# Editing a nanobody against the UPF0225 protein CTY14_00040

Target, CTY14_00040 from Nitrosomonadales: MSECPCGSGNAYQACCEQYHLGIAAPNAEALMRSRYSAYVLKLEAYLLTTWHPDTRPADLNLNQDPIKWLGLQVKKYKKIDENHAVVEFVARYKHADNLSGRAERLHETSQFERIHANWYYLNGDHQ

Starting nanobody: QVQLQESGGGLVQAGGSLRLSCAASAAISRFYRMGWYRQAPGKERAAAAAATRGGYITAADSVKGRFTISRDNAKNTVYLQMNSLKPEDTAVYYCAARRGPINYETYWGQGTQVTVSS

Structure prediction before any mutation:
């Protein structure tokens, strides 16, 4: 697979892979895209490491929920200040074990905080 | 903060049935996925059965056909009907809920003991 799951139009190796390998995301939008790609690729450690310490879950159990991700659309990115940002996105998905199921939408406005030069996912509002 | 309270556990003979209840402090229609995990002595907690808001149901192979999950939105309660119980079903059963498919933590109840004697 050459195209990044995040839908940027770039190859994975030139997009989210660098962040999955340890390079800090430069802004909240890049982090958000890389976290979506991590959900697609089931990179649980990356998701937990980039989750804000105050809100981080103990585990995600990604394999317990057979989700087929169908795409990501970033709707809006707003940097509030040097350490706070908001990203609004829509992601579409299906349950992989239900071949006739309809696609569902997740519409979230996510908040991000930068701590010591690294961006973290804090929480989100769902519509 | 969401609170989940399990009830309905107990001691039952092999072949018997139990119905577990999980009462939620918030409307259960807001949860993407609700279900039950179980932890047998000395084992890791494992998924038993769950249902998404959209009606997708998962169940461990060991309980398929014997356990049925359902919900009552008016009572904010999720049920696990357990039939044809076996000694290997003995475990602490935990209610679990998650508000979305990503970017959400799992909320856990405190657990209810189910013991199946031969």
């Amino acid at each position: 697979m050459s195209e990044c799951p995040c839908g940027s139009g770039n190859a994975y190796q030139a997009c989210c892979e660098q962040y999955h390998l340890g390079i800090a995301a430069p802004n909240a939008e890049a982090l958000m895209r890389s976290r979506y790609s991590a959900y697609v690729l089931k990179l649980e450690a990356y998701l937990l490491t980039t989750w804000h310490p105050d809100t981080r879950p103990a585990d995600l159990n990604l394999n317990q929920d057979p989700i087929k991700w169908l795409g990501l659309q970033v709707k809006k990115y707003k940097k509030i200040d040097e350490n706070h940002a908001v990203v609004e996105f829509v992601a579409r998905y299906k349950h992989a074990d239900n071949l006739s199921g309809r696609a569902e939408r997740l519409h979230e406005t996510s908040q991000f905080e930068r701590i010591h030069a690294n961006w973290y996912y804090l929480n989100g509002d769902h519509q | 903060q969401v609170q989940l309270q399990e009830s309905g556990g107990g001691l039952v003979q092999a072949g018997g049935s139990l119905r577990l209840s999980c009462a939620a402090s918030a409307a259960i229609s807001r949860f993407y996925r609700m279900g039950w995990y179980r932890q047998a002595p000395g084992k890791e907690r494992a998924a038993a059965a769950a249902a998404t808001r959209g009606g997708y149901i998962t169940a461990a192979d060991s309980v398929k056909g014997r356990f049925t999950i359902s919900r009552d939105n008016a009572k904010n309660t999720v049920y696990l009907q357990m039939n044809s119980l076996k000694p290997e079903d003995t475990a602490v059963y935990y209610c679990a809920a998650r508000r979305g498919p990503i970017n959400y933590e799992t909320y856990w109840g405190q657990g209810t003991q189910v013991t199946v004697s031969s």

The site on the target combined aromatic and aliphatic residues, including Y39, W51, L60, W69, F89, Y93 and L106, with polar ones such as D65, H95 and D97. The starting binder met it through Y32 in CDR1, T52 and Y56 in CDR2, and R98, P101, I102 and N103 in CDR3. Numbering is sequential along each chain and follows no antibody scheme.

All structures and outcomes were computed, and none was confirmed by experiment.

## Trial 1: Y56K

Against the parent, meaning the best design so far, Y56K was predicted to bind more weakly. Y56 had rested against target P66, H95 and D97 and hydrogen-bonded to D97. The variant could not be placed reliably. Lysine might have complemented the aspartate's charge, but apparently did not replace the broad ring.

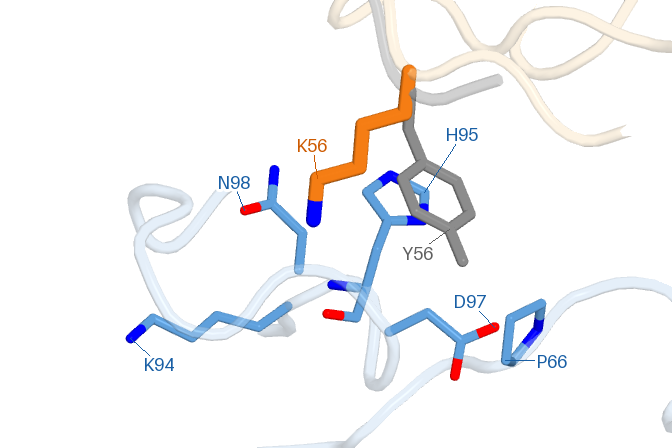
Y56K overlaid on the parent's pose near target P66, H95 and D97, with the old side chain gray, the new one orange and target residues blue. Only one of the repeated predictions is pictured each time, with dashes for its possible hydrogen bonds; a bond that most other predictions lack is treated as absent in the text.

## Trial 2: T52E and R98K

As a result of T52E and R98K, predicted affinity decreased. T52 had touched target H95, and R98 had formed a salt bridge with target D65. No dependable pose emerged to show whether the added acid or the shorter cation was responsible.

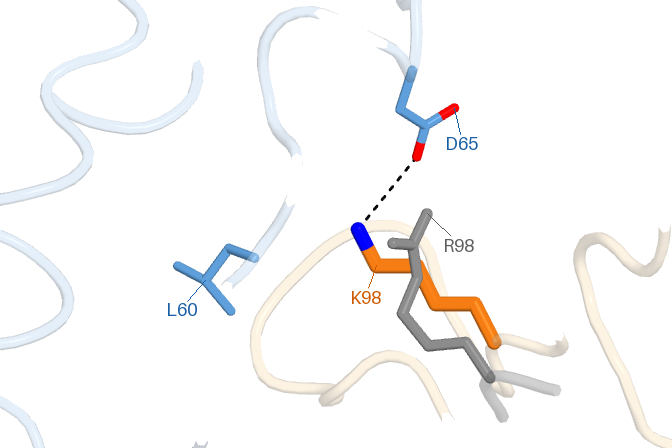
R98K beside target L60 and D65.

## Trial 3: N103S

N103S was predicted to be roughly neutral, and the parent stayed. N103 had hydrogen-bonded to target R35 and E108 and made backbone hydrogen bonds with Y39 and Y121. The shorter serine kept no stable contact, suggesting that this network added little net benefit. A new hydrogen bond from binder R53 to target Y93 may also have compensated.

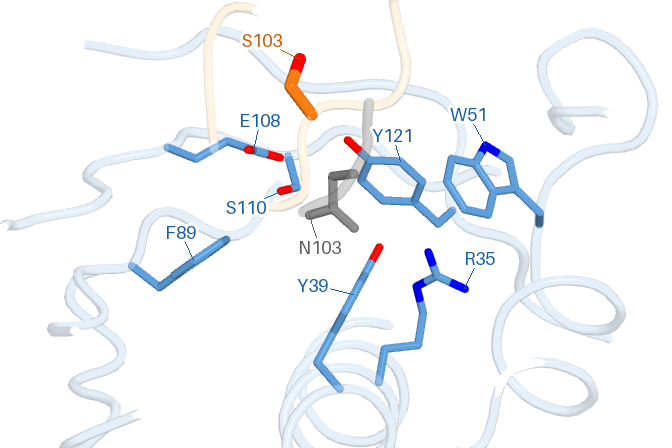
N103S among target R35, Y39, E108 and Y121.

## Trial 4: Y56F and Y104E

With Y56F and Y104E, modelled binding worsened, leaving no reliable pose. Y56F removed the hydroxyl available to target D97. Y104E put a charge in CDR3, where tyrosine had grazed the nonpolar target residues W51 and L60. Either could have been costly.

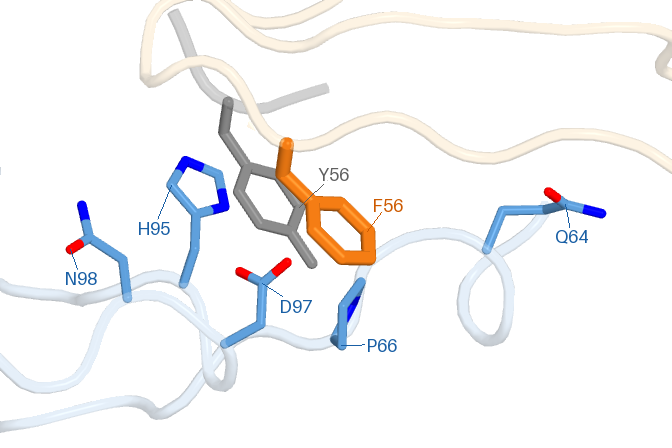
Y56F near target P66, H95 and D97.

## Trial 5: I102K

Swapping in I102K gave a weaker predicted binder. I102 had nestled among target Y39, W69, F89 and L106. The variant's placement was uncertain, but burying a charge in such hydrophobic surroundings would be expected to carry a penalty.

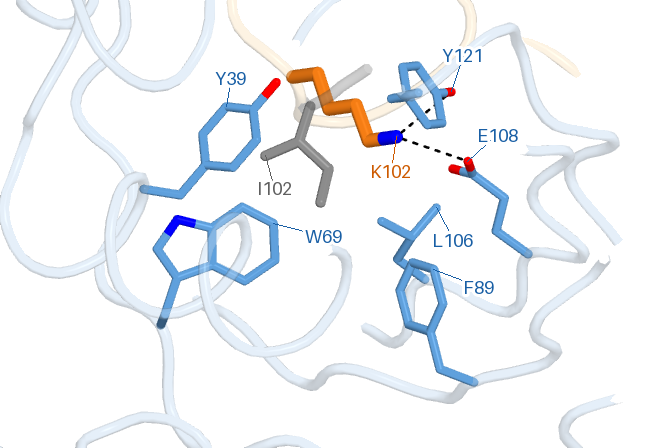
I102K among target Y39, W69, F89 and L106.

## Trial 6: N103W and Y104H

For N103W with Y104H, computed affinity declined from the parent's. A bulky ring replaced the hydrogen-bonding asparagine, and a smaller, more polar ring replaced the tyrosine near target W51 and L60. Crowding was plausible, though no trustworthy pose confirmed it.

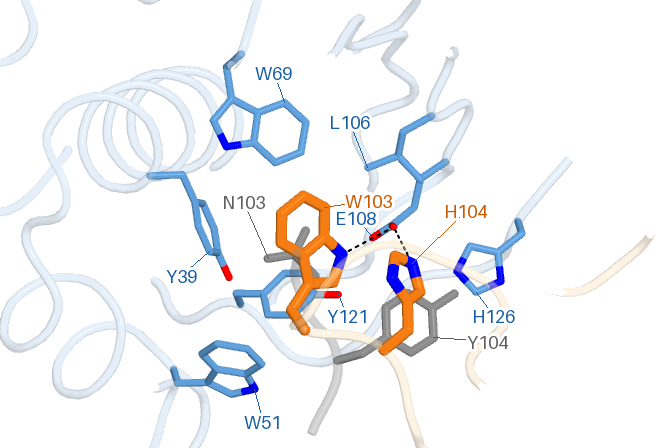
N103W and Y104H near target Y39, W51, E108 and Y121.

## Trial 7: R98Y and N103M

Compared with the parent, R98Y with N103M was predicted to be weaker. The pair removed both the charge that met target D65 and the amide that bonded to target R35 and E108. The complex was too uncertain to separate these losses.

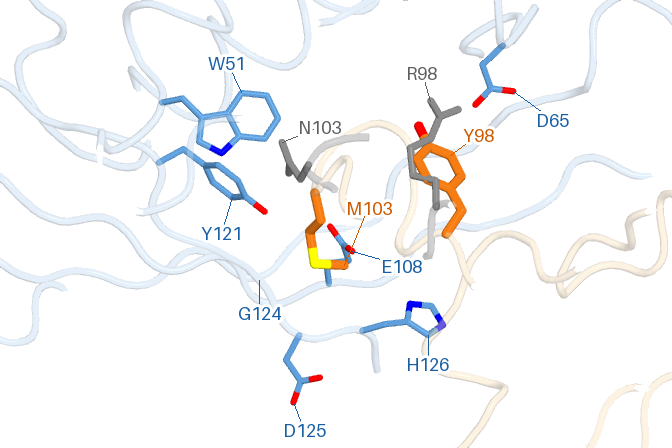
R98Y and N103M with target D65, E108 and Y121.

## Trial 8: Y56K and R98H

Following Y56K and R98H, predicted affinity fell, and the binder found no clear placement. Y56K had already been unfavorable alone. Histidine, short and mostly neutral, probably could not preserve the salt bridge to target D65, but its own cost was unknown.

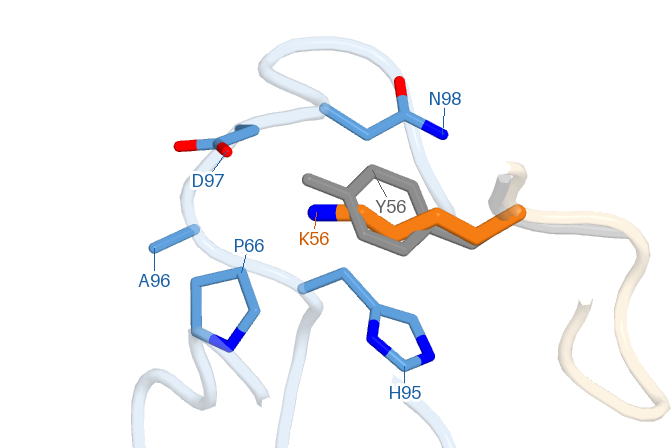
Y56K overlaid on the parent's pose beside target H95, D97 and N98.

## Trial 9: Y32S and G54S

The prediction classed Y32S with G54S as affinity-reducing. Y32 had hydrogen-bonded to target D65 and lain against Y93 and H95, whereas binder G54 only brushed target E104. Losing the ring seemed the likelier cause, although the edits came together and yielded no credible pose.

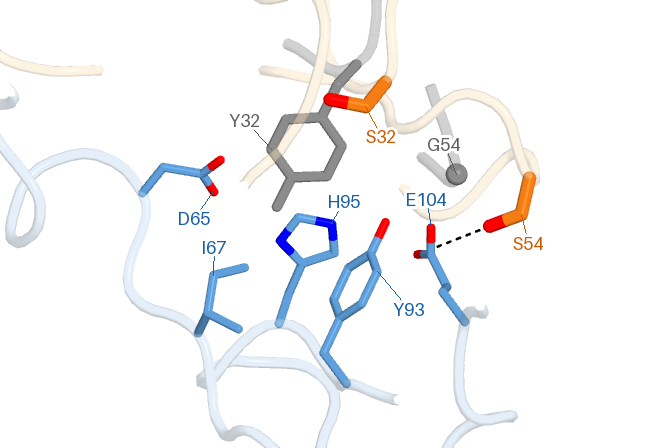
Y32S and G54S near target D65, Y93, H95 and E104.

## Trial 10: R99L and I102M

With R99L and I102M in CDR3, predicted binding improved greatly, and this design became the parent. R99 had lacked a stable partner, while L99 leaned on target H126. M102 kept the isoleucine's hydrophobic neighbours and also reached target Y36, plausibly because methionine is longer and more flexible.

Elsewhere, binder T52 gained a hydrogen bond to target H95, while Y56 lost its bond to target D97 and R98 its bridge to target D65. Better nonpolar packing may have outweighed those losses, but neither edit was tested alone.

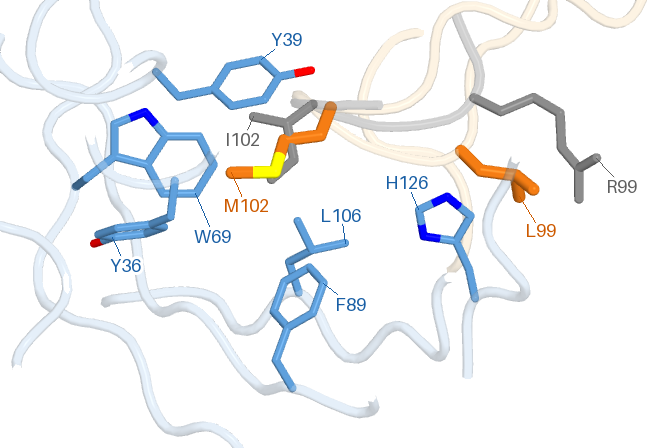
R99L and I102M with target Y36, Y39, W69, F89, L106 and H126.

## Trial 11: T58E and Y104F

Swapping in T58E and Y104F left predicted binding about level with the parent, so the pair was not kept. In this parent, Y104 lay against target W51, P57 and L60 and hydrogen-bonded to the L60 backbone. F104 traded that bond for added packing with target Y39 and L62. In CDR2, E58 lost the threonine's faint contact with target Q64. Binder R98 regained its salt bridge and M102 left target Y36, so gains and losses may have cancelled.

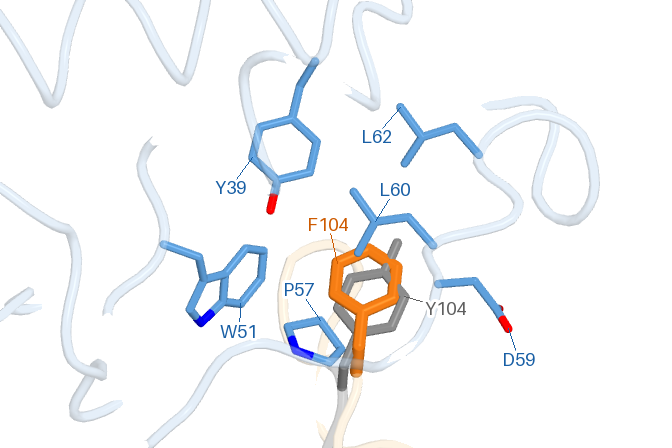
Y104F among target Y39, W51, P57, L60 and L62.

## Trial 12: Y32F and R33Y

For Y32F with R33Y in CDR1, computed affinity dropped far below the parent's. F32 still met target I67, Y93 and H95 but no longer engaged D65. Binder R33 had formed a salt bridge with that same aspartate, whereas Y33 offered it a neutral hydrogen bond. Poorer pairing of target D65 was a likely cause, although binder L99 also lost target H126.

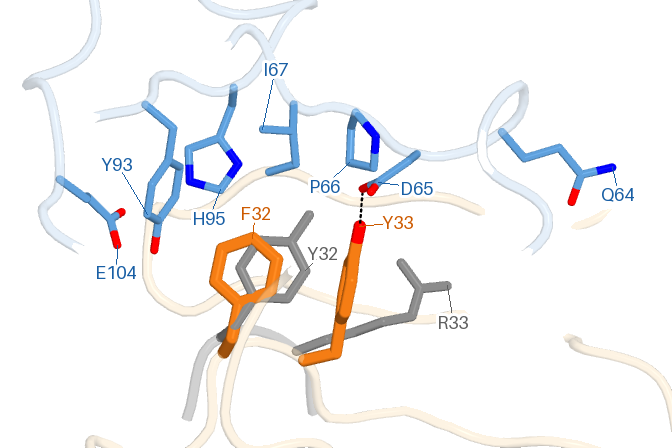
Y32F and R33Y around target D65, P66, I67, Y93 and H95.

## Trial 13: T52H and R53K

Against the parent, T52H with R53K was predicted to be stronger, and both CDR2 edits were carried forward. H52 contacted target H95 without the threonine's hydrogen bond. K53 only skimmed target E104 and Q127, giving up the arginine's salt bridge to E104 and hydrogen bond to Y93. Meanwhile, binder Y56 reached target N98, and binder R98 replaced R33 in the bridge to target D65. These contacts did not readily explain the gain.

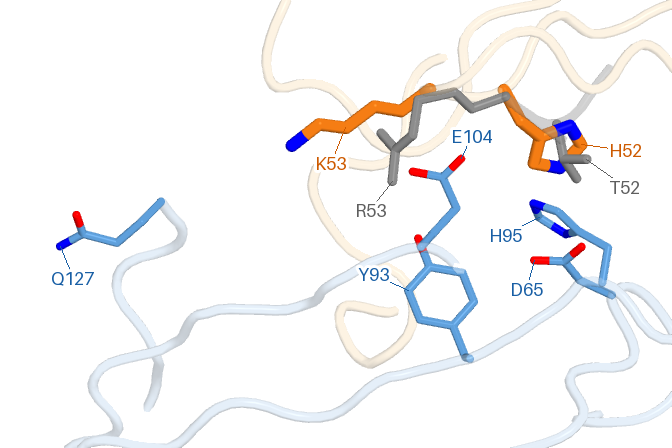
T52H and R53K near target Y93, H95, E104 and Q127.

## Trial 14: H52T and E105P

As a result of H52T and E105P, predicted affinity decreased sharply. The pose shifted: T52 met target P66 instead of H95, binder P101 left target L106, and binder Y104 left target P57 and L60. Binder position 105 had no stable contact before or after. Since earlier parents had tolerated T52, proline's restriction of the CDR3 backbone was a reasonable but unproven suspect.

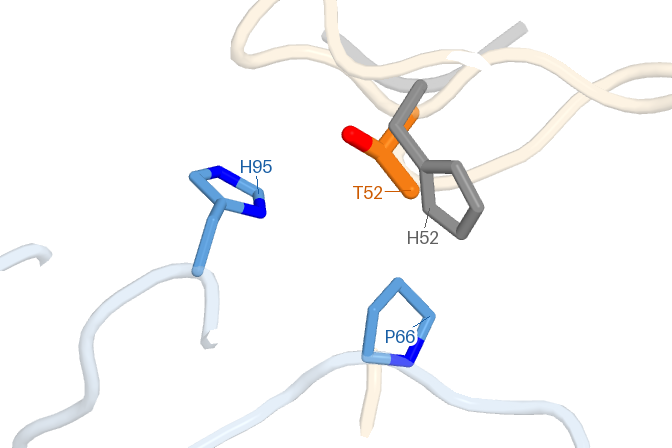
H52T near target P66 and H95, with the parent overlaid on the new pose.

## Trial 15: G100N

G100N in CDR3 was classed as reducing predicted affinity. Glycine had scarcely reached target H126, while asparagine met target L106 and hydrogen-bonded to E108. However, binder Y104 lost target P57. The loop may have needed glycine's conformational freedom more than the extra contacts.

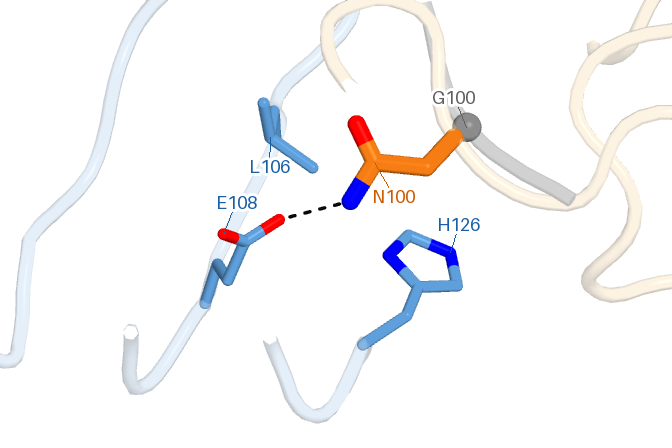
G100N beside target L106, E108 and H126.

## Trial 16: Y32S

With Y32S alone, modelled binding worsened greatly, and no reliable pose remained. This isolated the importance of the tyrosine. Serine also carries a hydroxyl, but was presumably too short to reach target D65 or fill the space against Y93 and H95.

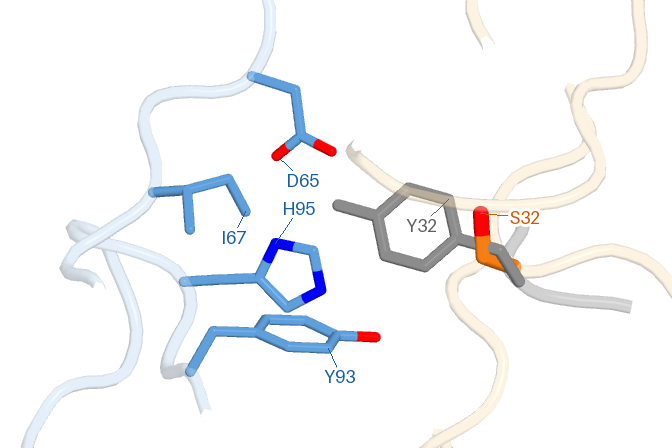
Y32S near target D65, I67, Y93 and H95.

## Trial 17: Y104F

Swapping in Y104F gave a stronger predicted binder, and the edit was kept. Y104 had contacted target P57, L60 and L62, by now without a hydrogen bond. F104 retained these and added target Y39 and W51, suggesting that the ring fitted better without its hydroxyl. The level outcome in trial 11 could have reflected T58E or the different parent, in which that hydroxyl apparently had a partner.

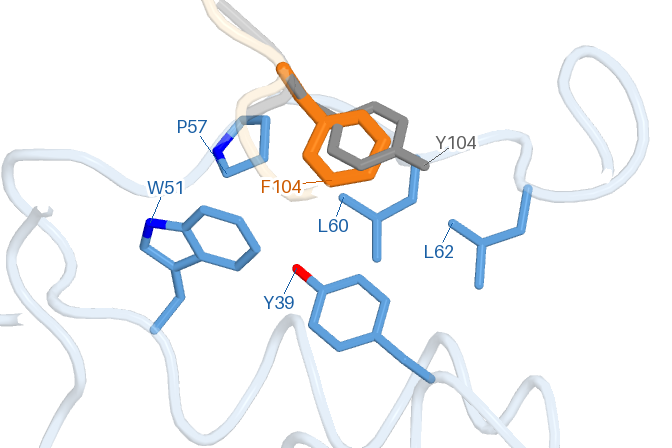
Y104F with target Y39, W51, P57, L60 and L62.

## The resulting design

The best design carried T52H, R53K, R99L, I102M and Y104F. It had a confidently modelled interface and was predicted to bind far better than the start.

Final nanobody: QVQLQESGGGLVQAGGSLRLSCAASAAISRFYRMGWYRQAPGKERAAAAAAHKGGYITAADSVKGRFTISRDNAKNTVYLQMNSLKPEDTAVYYCAARLGPMNFETYWGQGTQVTVSS

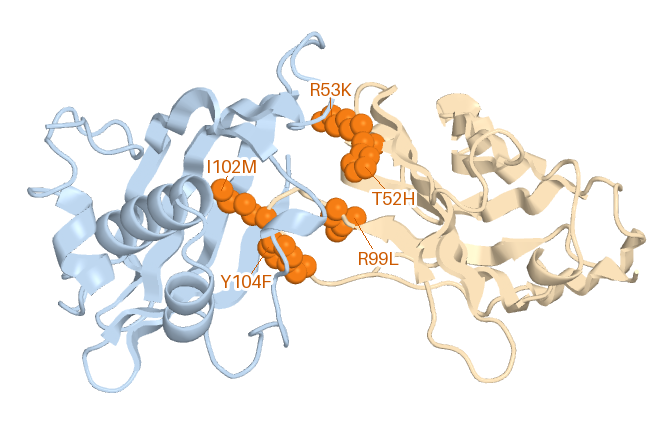
The final complex, with the target pale blue, the binder pale orange and side chains changed from the start as orange spheres.

## What this target wants from a binder

The predictions favored a hydrophobic CDR3 surface: P101 against target W69, Y93 and L106, M102 against target Y39, W69 and L106, and F104 in the patch around target W51 and L60. The large gain came from leucine at 99 and methionine at 102 together, while position 103 tolerated a small polar serine.

They also favored tyrosine at binder position 32, supplying both a ring and a hydrogen bond to target D65, with R98 pairing that aspartate's charge. In CDR2, the rings of Y56 and H52 covered target H95, although the benefit of H52 was seen only alongside K53.

The predictions argued against lysine at binder positions 56 or 102, serine at 32 and asparagine at 100. Paired edits gave less direct warnings against weakening the partners of target D65, enlarging binder residue 103, or placing an acid at 104 or proline at 105.